Side-chain swaps in an antibody against a predicted transcriptional regulator

The target is a predicted transcriptional regulator from Actinomycetes, possibly one domain of it: MHGLGELEAAVMDVLWREQPLKVRDVLDRLETGKKLAYTTVMTVLDNLHRKGWVTRELEGKAYRYEPALSRAEAAARTVRDVLVSSGDPEAVLMHFAQSATERESELLRRALPKKKRSSAS

The starting antibody Fv, with each chain numbered sequentially and prefixed H: (heavy) or L: (light), is: VH: EVQLVESGGGLVQPGGSLRLSCAASGFTFSDYFMNWVRQAPGKGLEWVGQIFPSVYDGTTHYAESVKGRFTISRDDSKNSLYLQMNSLKTEDTAVYYCARYSIQRLDGFYWGQGTTVTVSS VL: DIVMTQTPLSLSVTPGQPASISCKSSQSFEENLRALSPNWVLQKPGQSPQRLIYEASKRFSGVPDRFSGSGSGTDFTLKISRVEAEDVGVYYCMQIIDGLTFGQGTKLEIK

A model of the two together, with the target as the first chain:
């Protein structure tokens, strides 16, 4: 995911699979191959909260975290950010459309509005 | 303003017990990691242990030199931190400081004035 | 356990001259988790410890701008650009990831 460090992305993957979770729950589910301190995971979740990637609620005595966006919604935002930063989003979209697979074309046809483009201005 | 006031220090024989208290004011006590740090006469600072905020599970954590002998607790309704010291040894002779700490808050790290524990026959 | 090693352990400085204290960690600190980077603490003679630097390089409110922190990975430095008489005391670096661990302390004196 654009704008996330490696551990941040791993934490988001845990939360997209299972939510809501406490810090200890996220720590226990991380598959990093090395032992992480509780405060490390707590700091990552706090950073993600500050960046708007997760929300938190106090349930009983402890915070529980969940993604602010679905995985698909977050990915779509990343695609949009790439388009905006490209310097030529129209060319990028045209290139993508011209090289779209049959599957991609089908999905786009189902997802896009059927309305005619407005010709007035 | 932030205030941390330690109390309960005194003279005690080896093998004895003592309970220290830290009264906190001027901040939302329940949001902070609370620590005990000690300093033997003429020596450097030595961490004793910490207790997490309840919103982060309220876990306790101790230095190896005091595990099994010392117990940290907190009472958020009284804004108070406690250190129960059992099986005291002469090497536990020190000034004991209460310290608050938060990774997430820029208002930082505060220290109390200390209370003196002397373990001597 | 995370070990913090300070050098020098003692420093004698003419007033107005710079001072530099090194702190080396047994464990590397993550660049993208700055909130977990080491702190610096000053204990003046006869006083309780007081805060100086957080996140390796940020000054706490009220700390004079002659104090600066730097470093990343395992190597961290506290600098005083112009030492003053009020700066005497013992300086500690400390880690905050897994409990607190202090360096041995560096005693700063005026000569």
């Amino acid at each position: 995911m654009h704008g996330l460090g490696e551990l941040e992305a791993a934490v988001m993957d845990v939360l997209w699979r299972e939510q809501p979770l406490k810090v200890r729950d996220v720590l226990d589910r991380l598959e990093t191959g090395k032992k992480l301190a509780y405060t490390t995971v707590m700091t990552v979740l706090d950073n993600l909260h500050r960046k708007g990637w997760v929300t938190r609620e106090l349930e009983g005595k402890a915070y529980r975290y969940e993604p602010a966006l679905s995985r698909a919604e977050a990915a779509a935002r990343t695609v949009r950010d790439v388009l905006v930063s490209s310097g030529d989003p129209e060319a990028v979209l045209m290139h993508f459309a011209q090289s779209a697979t049959e599957r991609e074309s089908e999905l786009l046809r189902r997802a896009l509005p059927k309305k005619k483009r407005s010709s007035a201005s | 303003e932030v205030q941390l006031v330690e109390s309960g220090g005194g003279l005690v024989q080896p093998g004895g017990s003592l309970r220290l208290s830290c009264a906190a004011s001027g901040f939302t006590f329940s949001d902070y990691f609370m620590n005990w740090v000690r300093q033997a006469p003429g020596k450097g600072l030595e961490w004793v242990g910490q207790i997490f905020p309840s919103v982060y599970d309220g876990t306790t954590h101790y230095a190896e030199s005091v595990k099994g002998r010392f117990t940290i607790s907190r009472d958020d309704s009284k804004n108070s931190l406690y250190l129960q010291m059992n099986s005291l040894k002469t090497e536990d002779t020190a000034v004991y400081y209460c310290a608050r700490y938060s990774i997430q808050r820029l208002d930082g790290f505060y220290w109390g004035q200390g209370t003196t524990v002397t373990v001597s026959s | 356990d995370i070990v913090m090693t300070q050098t020098p352990l003692s420093l004698s400085v003419t007033p107005g001259q710079p001072a530099s204290i090194s702190c080396k960690s047994s464990q590397s600190f993550e660049e993208n988790l700055r909130a977990l980077s080491p702190n610096w603490v000053l204990q003046k003679p006869g006083q309780s410890p007081q805060r100086l630097i957080y996140e390796a390089s940020k000054r706490f409110s009220g700390v004079p701008d002659r104090f600066s922190g730097s470093g990343s990975g395992t190597d961290f430095t506290l600098k005083i650009s112009r030492v003053e008489a009020e700066d005497v005391g013992v300086y500690y670096c400390m880690q905050i990831i897994d409990g607190l661990t202090f360096g041995q302390g560096t005693k700063l004196e005026i000569k």

All structures and binding changes here come from a computational model's assessment of predicted interfaces, and none is measured.

What happens to binding if we make L:A35Q in the starting design, our first template?

Prediction: It improves. In CDR-L1, L:Ala35 only grazes target Thr43. The longer glutamine rests against Thr43 and hydrogen-bonds to target Asn47, which probably outweighs the loss of a backbone hydrogen bond between H:Val55 and target Lys61. This mutant becomes the template.

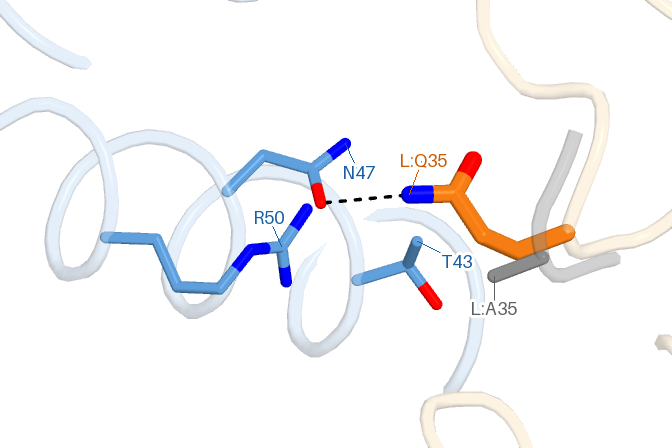
L:A35Q, with the old side chain in gray, the new one in orange, and target Thr43, Asn47 and Arg50 in blue. Only one of the repeated predictions is pictured each time, with dashes for its possible hydrogen bonds; the discussion ignores those that don't recur across predictions.

Would the H:F52I/L:D98E mutant bind less well than the template?

Prediction: No, about as well. Isoleucine keeps the contact that H:Phe52, in CDR-H2, makes with target Tyr38. In CDR-L3, L:Asp98 skims target Thr39, whereas glutamate reaches target Ala37. H:Asp57 also gains a salt bridge to target Arg24 and contact with Tyr38. The two swaps could be neutral or could offset each other, and neither is kept.

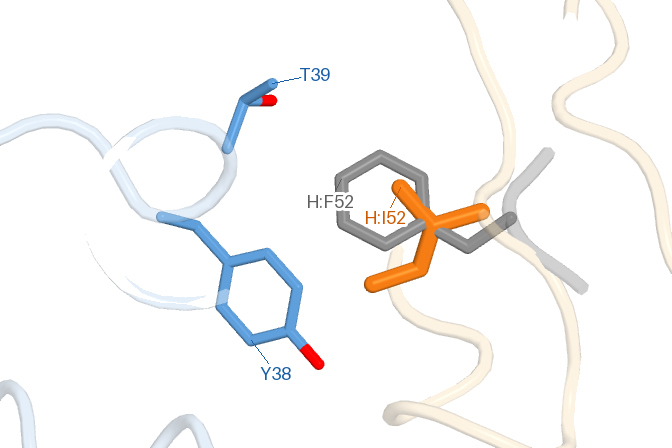
H:F52I beside target Tyr38 and Thr39.

If you try H:F52S, what outcome do you anticipate?

Prediction: A decline in binding. The phenylalanine ring lies against target Tyr38, while the small, polar serine makes no lasting contact with the target. Lost nonpolar packing is the likely cost, and H:Phe52 stays.

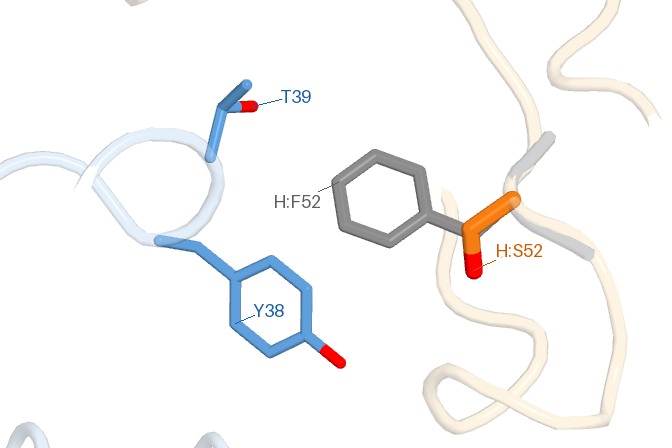
H:F52S with target Tyr38 and Thr39.

Does the H:Y56P mutant bind more tightly than the template?

Prediction: No, binding is far weaker. H:Tyr56, in CDR-H2, touches target Met42 and Tyr63, hydrogen-bonds to target Arg56, and bonds through its backbone to target Tyr38. The mutant cannot be placed reliably on the target. Proline lacks both the aromatic ring and a backbone NH, and may also distort the loop, so several causes are possible. The template is unchanged.

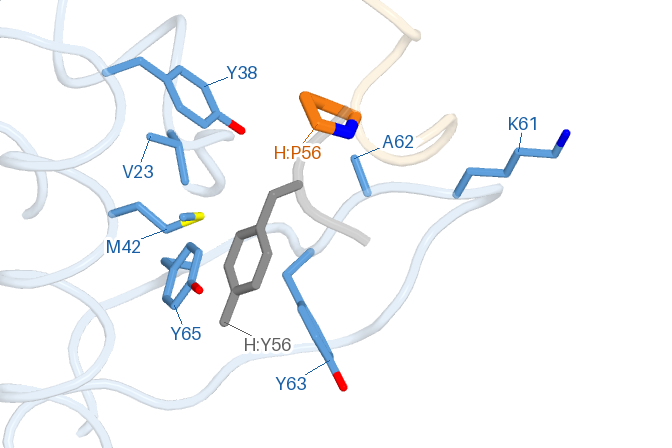
H:Y56P among target residues including Val23, Tyr38, Met42 and Tyr63.

What happens to binding if we go with H:I103V?

Prediction: Very little. H:Ile103, in CDR-H3, sits against target Met42, while the shorter valine only brushes Met42 and Thr43. A new contact between H:Tyr56 and target Val23 may make up the difference. The template keeps isoleucine.

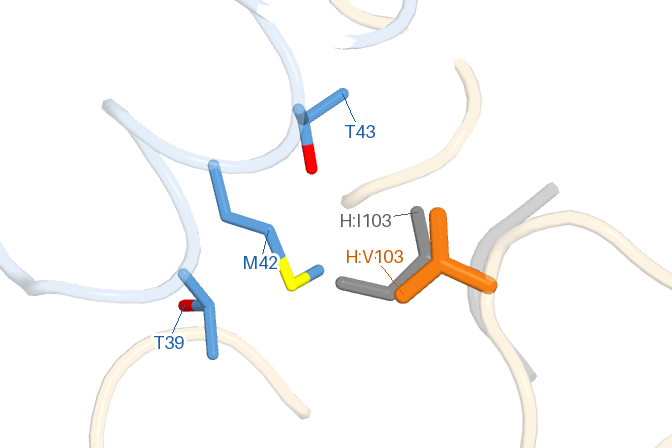
H:I103V near target Thr39, Met42 and Thr43.

Would H:Q104Y bind less well than the template?

Prediction: Yes, less well. Both glutamine and tyrosine lie against target Asp46 from this CDR-H3 position, so the contacts do not explain the decline. A bulky ring may suit this polar patch less than a flexible amide does. Glutamine stays.

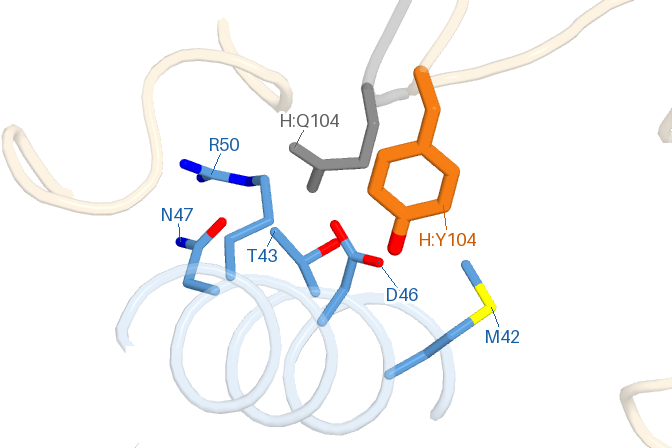
H:Q104Y facing target Asp46, with Met42, Thr43, Asn47 and Arg50.

What would you expect from H:Q104R/L:L36I?

Prediction: A large decline in binding. In the template, H:Gln104 meets target Asp46, and L:Leu36 in CDR-L1 rests on target Thr40 and Thr43. Arginine might seem a natural partner for aspartate, and isoleucine a mild change from leucine, yet the mutant has no dependable bound structure. Either swap or both could be responsible, and both are dropped.

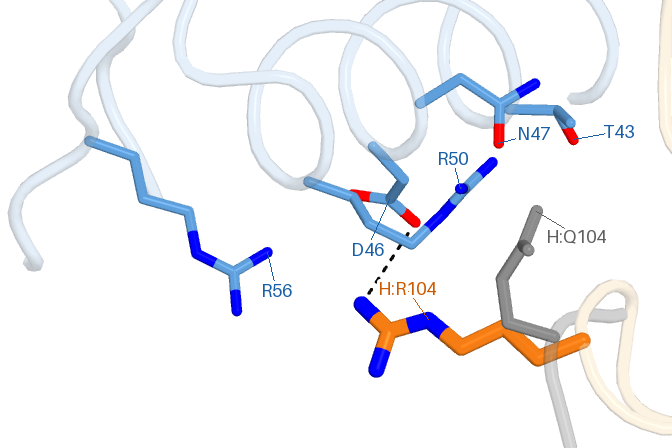
H:Q104R near target Thr43, Asp46, Asn47, Arg50 and Arg56.

Does H:Y56D give tighter binding than the template?

Prediction: No, binding is weaker. Aspartate preserves the backbone hydrogen bond to target Tyr38 and touches Tyr38 and Met42. It gives up tyrosine's contact with target Tyr63 and its hydrogen bond to target Arg56, which suggests that the ring's reach matters. The swap is set aside.

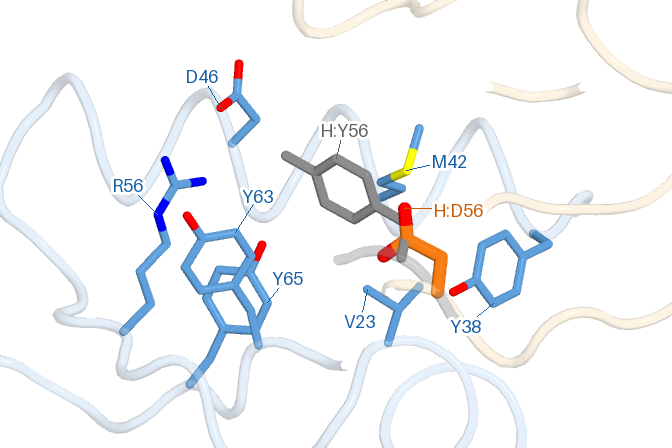
H:Y56D among target residues including Tyr38, Met42, Arg56 and Tyr63.

How does binding respond to H:F52M?

Prediction: It gets weaker. Methionine still touches target Tyr38, so contact alone does not account for the result. A flat, rigid phenylalanine may fit that tyrosine better than a flexible chain does. Isoleucine appears tolerated, though only alongside another swap, so a ring may not be essential. H:Phe52 remains.

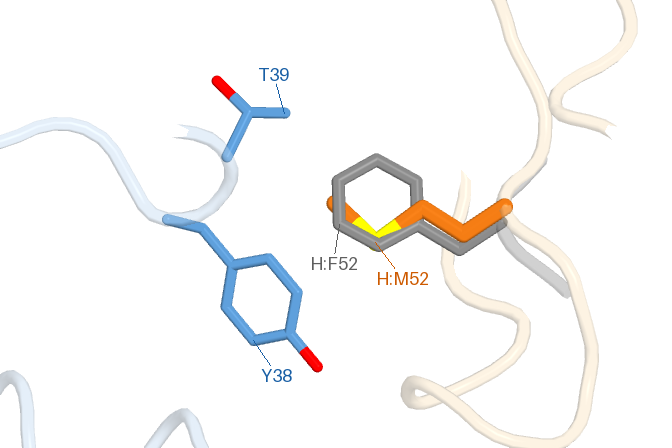
H:F52M next to target Tyr38 and Thr39.

Would the H:F33I mutant bind less well than the template?

Prediction: No, it would bind better. H:Phe33, in CDR-H1, presses on target Thr39 and Met42, whereas isoleucine hardly reaches Met42. The gains appear in CDR-H2, where H:Phe52, H:Tyr56 and H:Asp57 pick up target Met42, Val23 and Ala62, respectively. H:Gln104 loses its contact with target Asp46. The smaller side chain may let the neighboring loop settle closer. This mutant becomes the template.

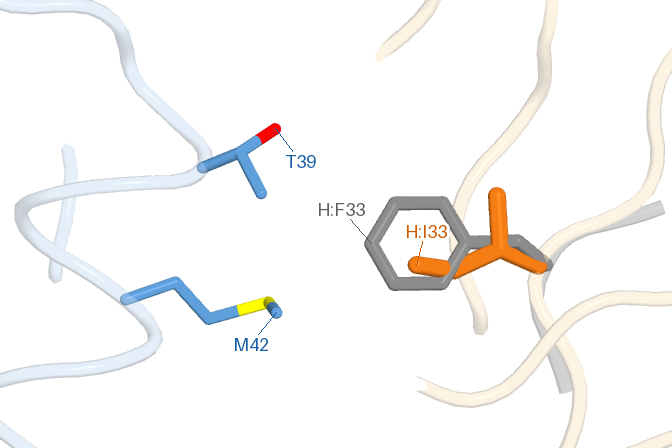
H:F33I beside target Thr39 and Met42.

If you try L:L33Y/L:I96N, what do you anticipate?

Prediction: A steep fall in binding. L:Leu33, in CDR-L1, makes a nonpolar contact with target Val44, and L:Ile96, in CDR-L3, just grazes target Thr39. No trustworthy complex emerges for the mutant. Tyrosine might crowd the target helix, or asparagine might unsettle its own loop, but the effects cannot be separated. Neither swap is kept.

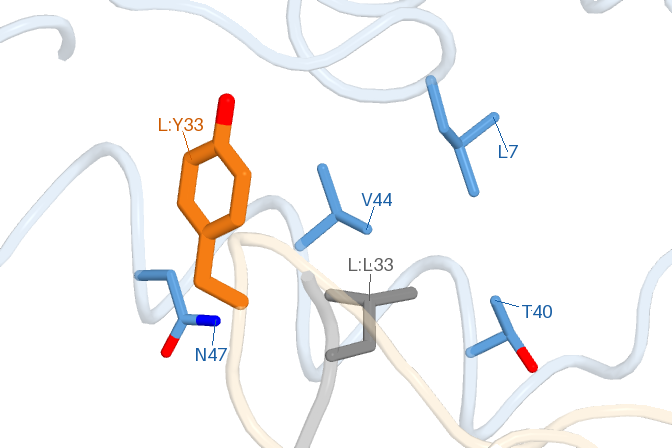
L:L33Y, with the mutant laid onto the template's pose, near target Leu7, Thr40, Val44 and Asn47.

With H:Ile33 now in the template, does H:Y56D tighten binding?

Prediction: No, binding is far weaker. Here H:Tyr56 touches target Val23, Tyr38, Met42, Asp46 and Tyr63, with a hydrogen bond to Asp46 and a backbone one to Tyr38. The mutant has no reliable placement. A short, charged side chain would probably leave this largely nonpolar pocket unfilled, and might be repelled by Asp46. Tyrosine stays.

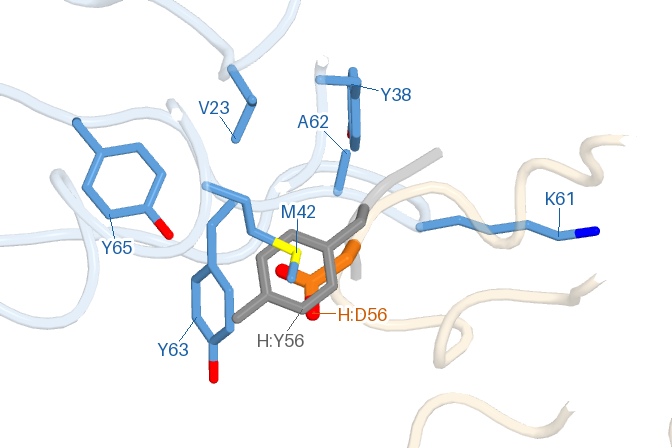
H:Y56D in the H:Ile33 template, with target residues including Val23, Tyr38, Met42 and Tyr63.

What happens to binding if we go with H:S54L?

Prediction: It is roughly unchanged. Serine and leucine both merely skim target Lys61 and Ala62 from CDR-H2, so the extra bulk seems to go unused. H:Gln104 gains packing and a hydrogen bond with target Asp46, while H:Tyr56 stops packing there and H:Asp57 leaves target Ala62. The swap is not carried forward.

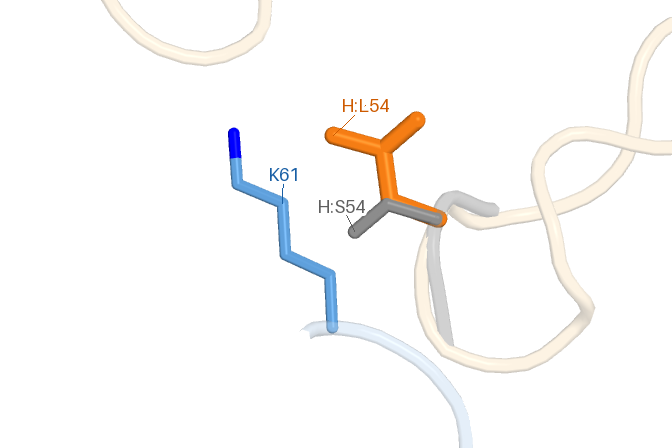
H:S54L beside target Lys61.

Would H:T59G bind less well than the template?

Prediction: No, about as well. H:Thr59, in CDR-H2, touches and hydrogen-bonds to target Tyr38, and glycine does neither. H:Tyr56, H:Asp57 and framework H:His61 also lose contact with target Val23, Ala62 and Tyr38, respectively. However, the backbone of H:Gly58 now bonds to Tyr38, which may compensate. The template keeps threonine.

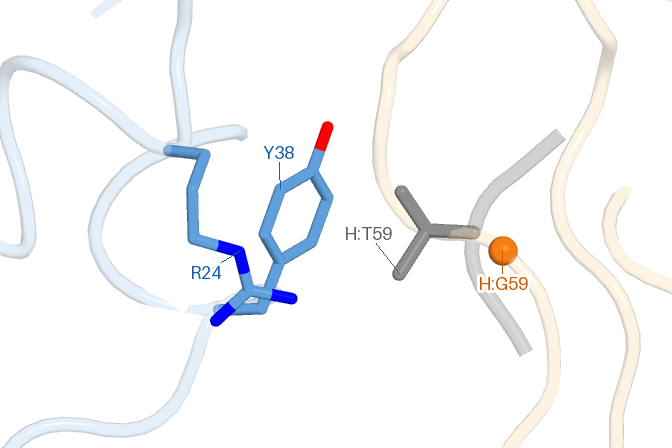
H:T59G near target Arg24 and Tyr38.

What outcome would you expect for H:S54A/H:D57E?

Prediction: An improvement in binding. Alanine settles against target Lys61, which serine only brushes. H:Asp57 has a salt bridge to target Lys22 and touches target Ala62. The longer glutamate instead lies along target Lys22, Arg24 and Tyr38, hydrogen-bonding to Tyr38 and the Arg24 backbone.

Nearby, H:Val55 regains its backbone bond to target Lys61, H:Gln104 bonds to target Asp46, and H:Thr59 moves its hydrogen bond from target Tyr38 to Arg24, while H:Tyr56 loses target Val23. The richer polar network plausibly explains the gain, though neither swap can be credited alone. Both enter the template.

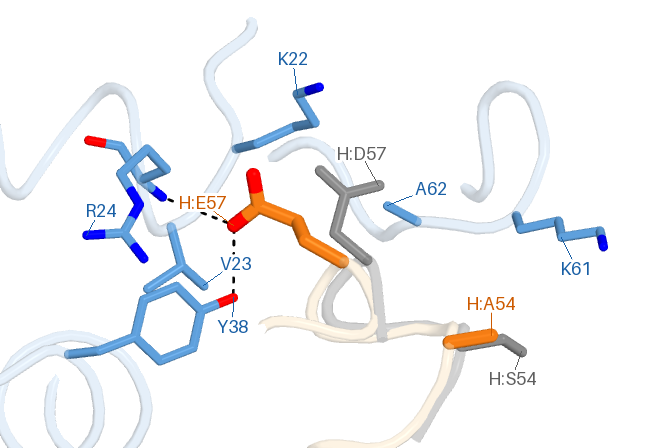
H:S54A/H:D57E with target Lys22, Val23, Arg24, Tyr38, Lys61 and Ala62.

Does the L:L36F mutant bind more tightly than the template?

Prediction: No, binding is much weaker. Phenylalanine keeps leucine's contacts with target Thr40 and Thr43 and adds Thr39, and L:Asn32 reaches target Gly5. Across the interface, however, H:Ala54 and H:Val55 lose their contacts with target Lys61, and H:Glu57 no longer lies against target Arg24. The larger ring may tilt the antibody at the expense of CDR-H2. Leucine stays.

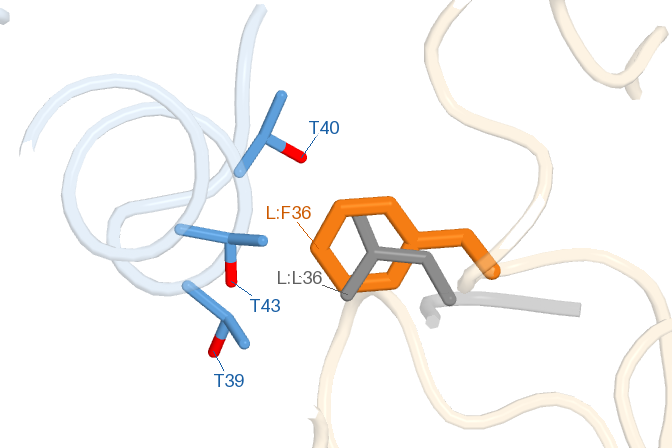
L:L36F against target Thr39, Thr40 and Thr43.

What does H:T59V do to binding?

Prediction: Essentially nothing. Valine resembles threonine in shape and still rests on target Tyr38, but has no hydroxyl to bond with target Arg24. H:Ala54 and H:Val55 again lose their contacts with target Lys61, so that loss alone is unlikely to explain the drop with L:L36F. The template is unchanged.

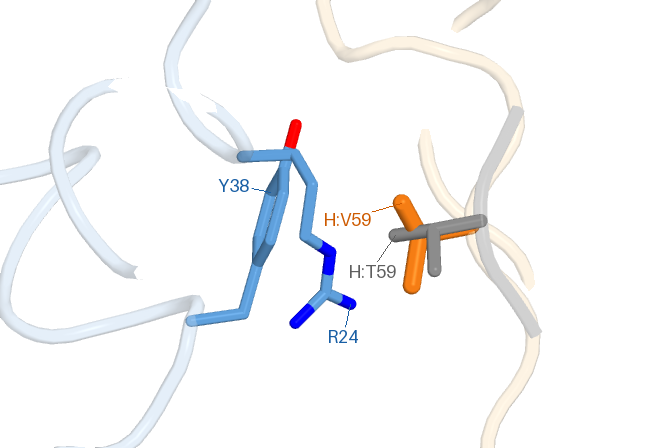
H:T59V near target Arg24 and Tyr38.

The best design overall carries H:F33I/H:S54A/H:D57E/L:A35Q. Its interface is modelled with confidence, and it is predicted to bind far better than the start: VH: EVQLVESGGGLVQPGGSLRLSCAASGFTFSDYIMNWVRQAPGKGLEWVGQIFPAVYEGTTHYAESVKGRFTISRDDSKNSLYLQMNSLKTEDTAVYYCARYSIQRLDGFYWGQGTTVTVSS VL: DIVMTQTPLSLSVTPGQPASISCKSSQSFEENLRQLSPNWVLQKPGQSPQRLIYEASKRFSGVPDRFSGSGSGTDFTLKISRVEAEDVGVYYCMQIIDGLTFGQGTKLEIK

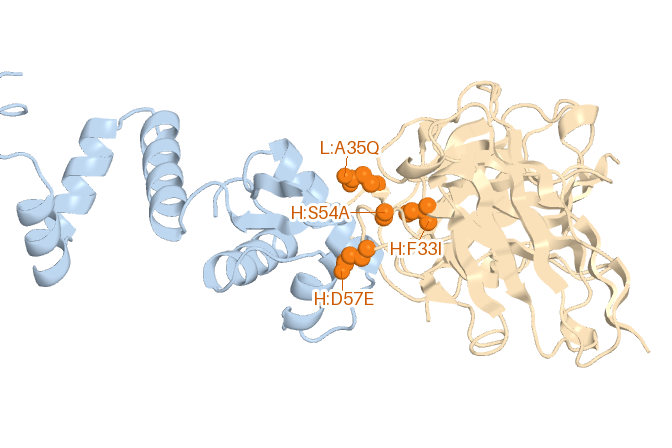
The whole final complex, with the target in pale blue, the binder in pale orange and the side chains that differ from the start as orange spheres.

The predictions favor a binder whose CDR-H2 gathers around target Tyr38 and Met42. H:Tyr56 supplies a large ring that can also hydrogen-bond, H:Phe52 adds nonpolar packing, and H:Val55 pairs its backbone with target Lys61 and Tyr63. A small H:Ala54 and a long, acidic H:Glu57 are favored together, as is isoleucine over phenylalanine at H:33. Position H:59 tolerates glycine or valine, and H:103 tolerates valine.

Along the target helix, the predictions favor amides facing polar residues, with H:Gln104 at target Asp46 and L:Gln35 at target Asn47. Leucines cover the neighboring surface, L:Leu33 on target Val44 and L:Leu36 on target Thr40 and Thr43. The predictions argue against proline or aspartate at H:56, serine or methionine at H:52, tyrosine at H:104 and phenylalanine at L:36. The pairs H:Q104R/L:L36I and L:L33Y/L:I96N are also strongly disfavored, though the share of each swap is unknown.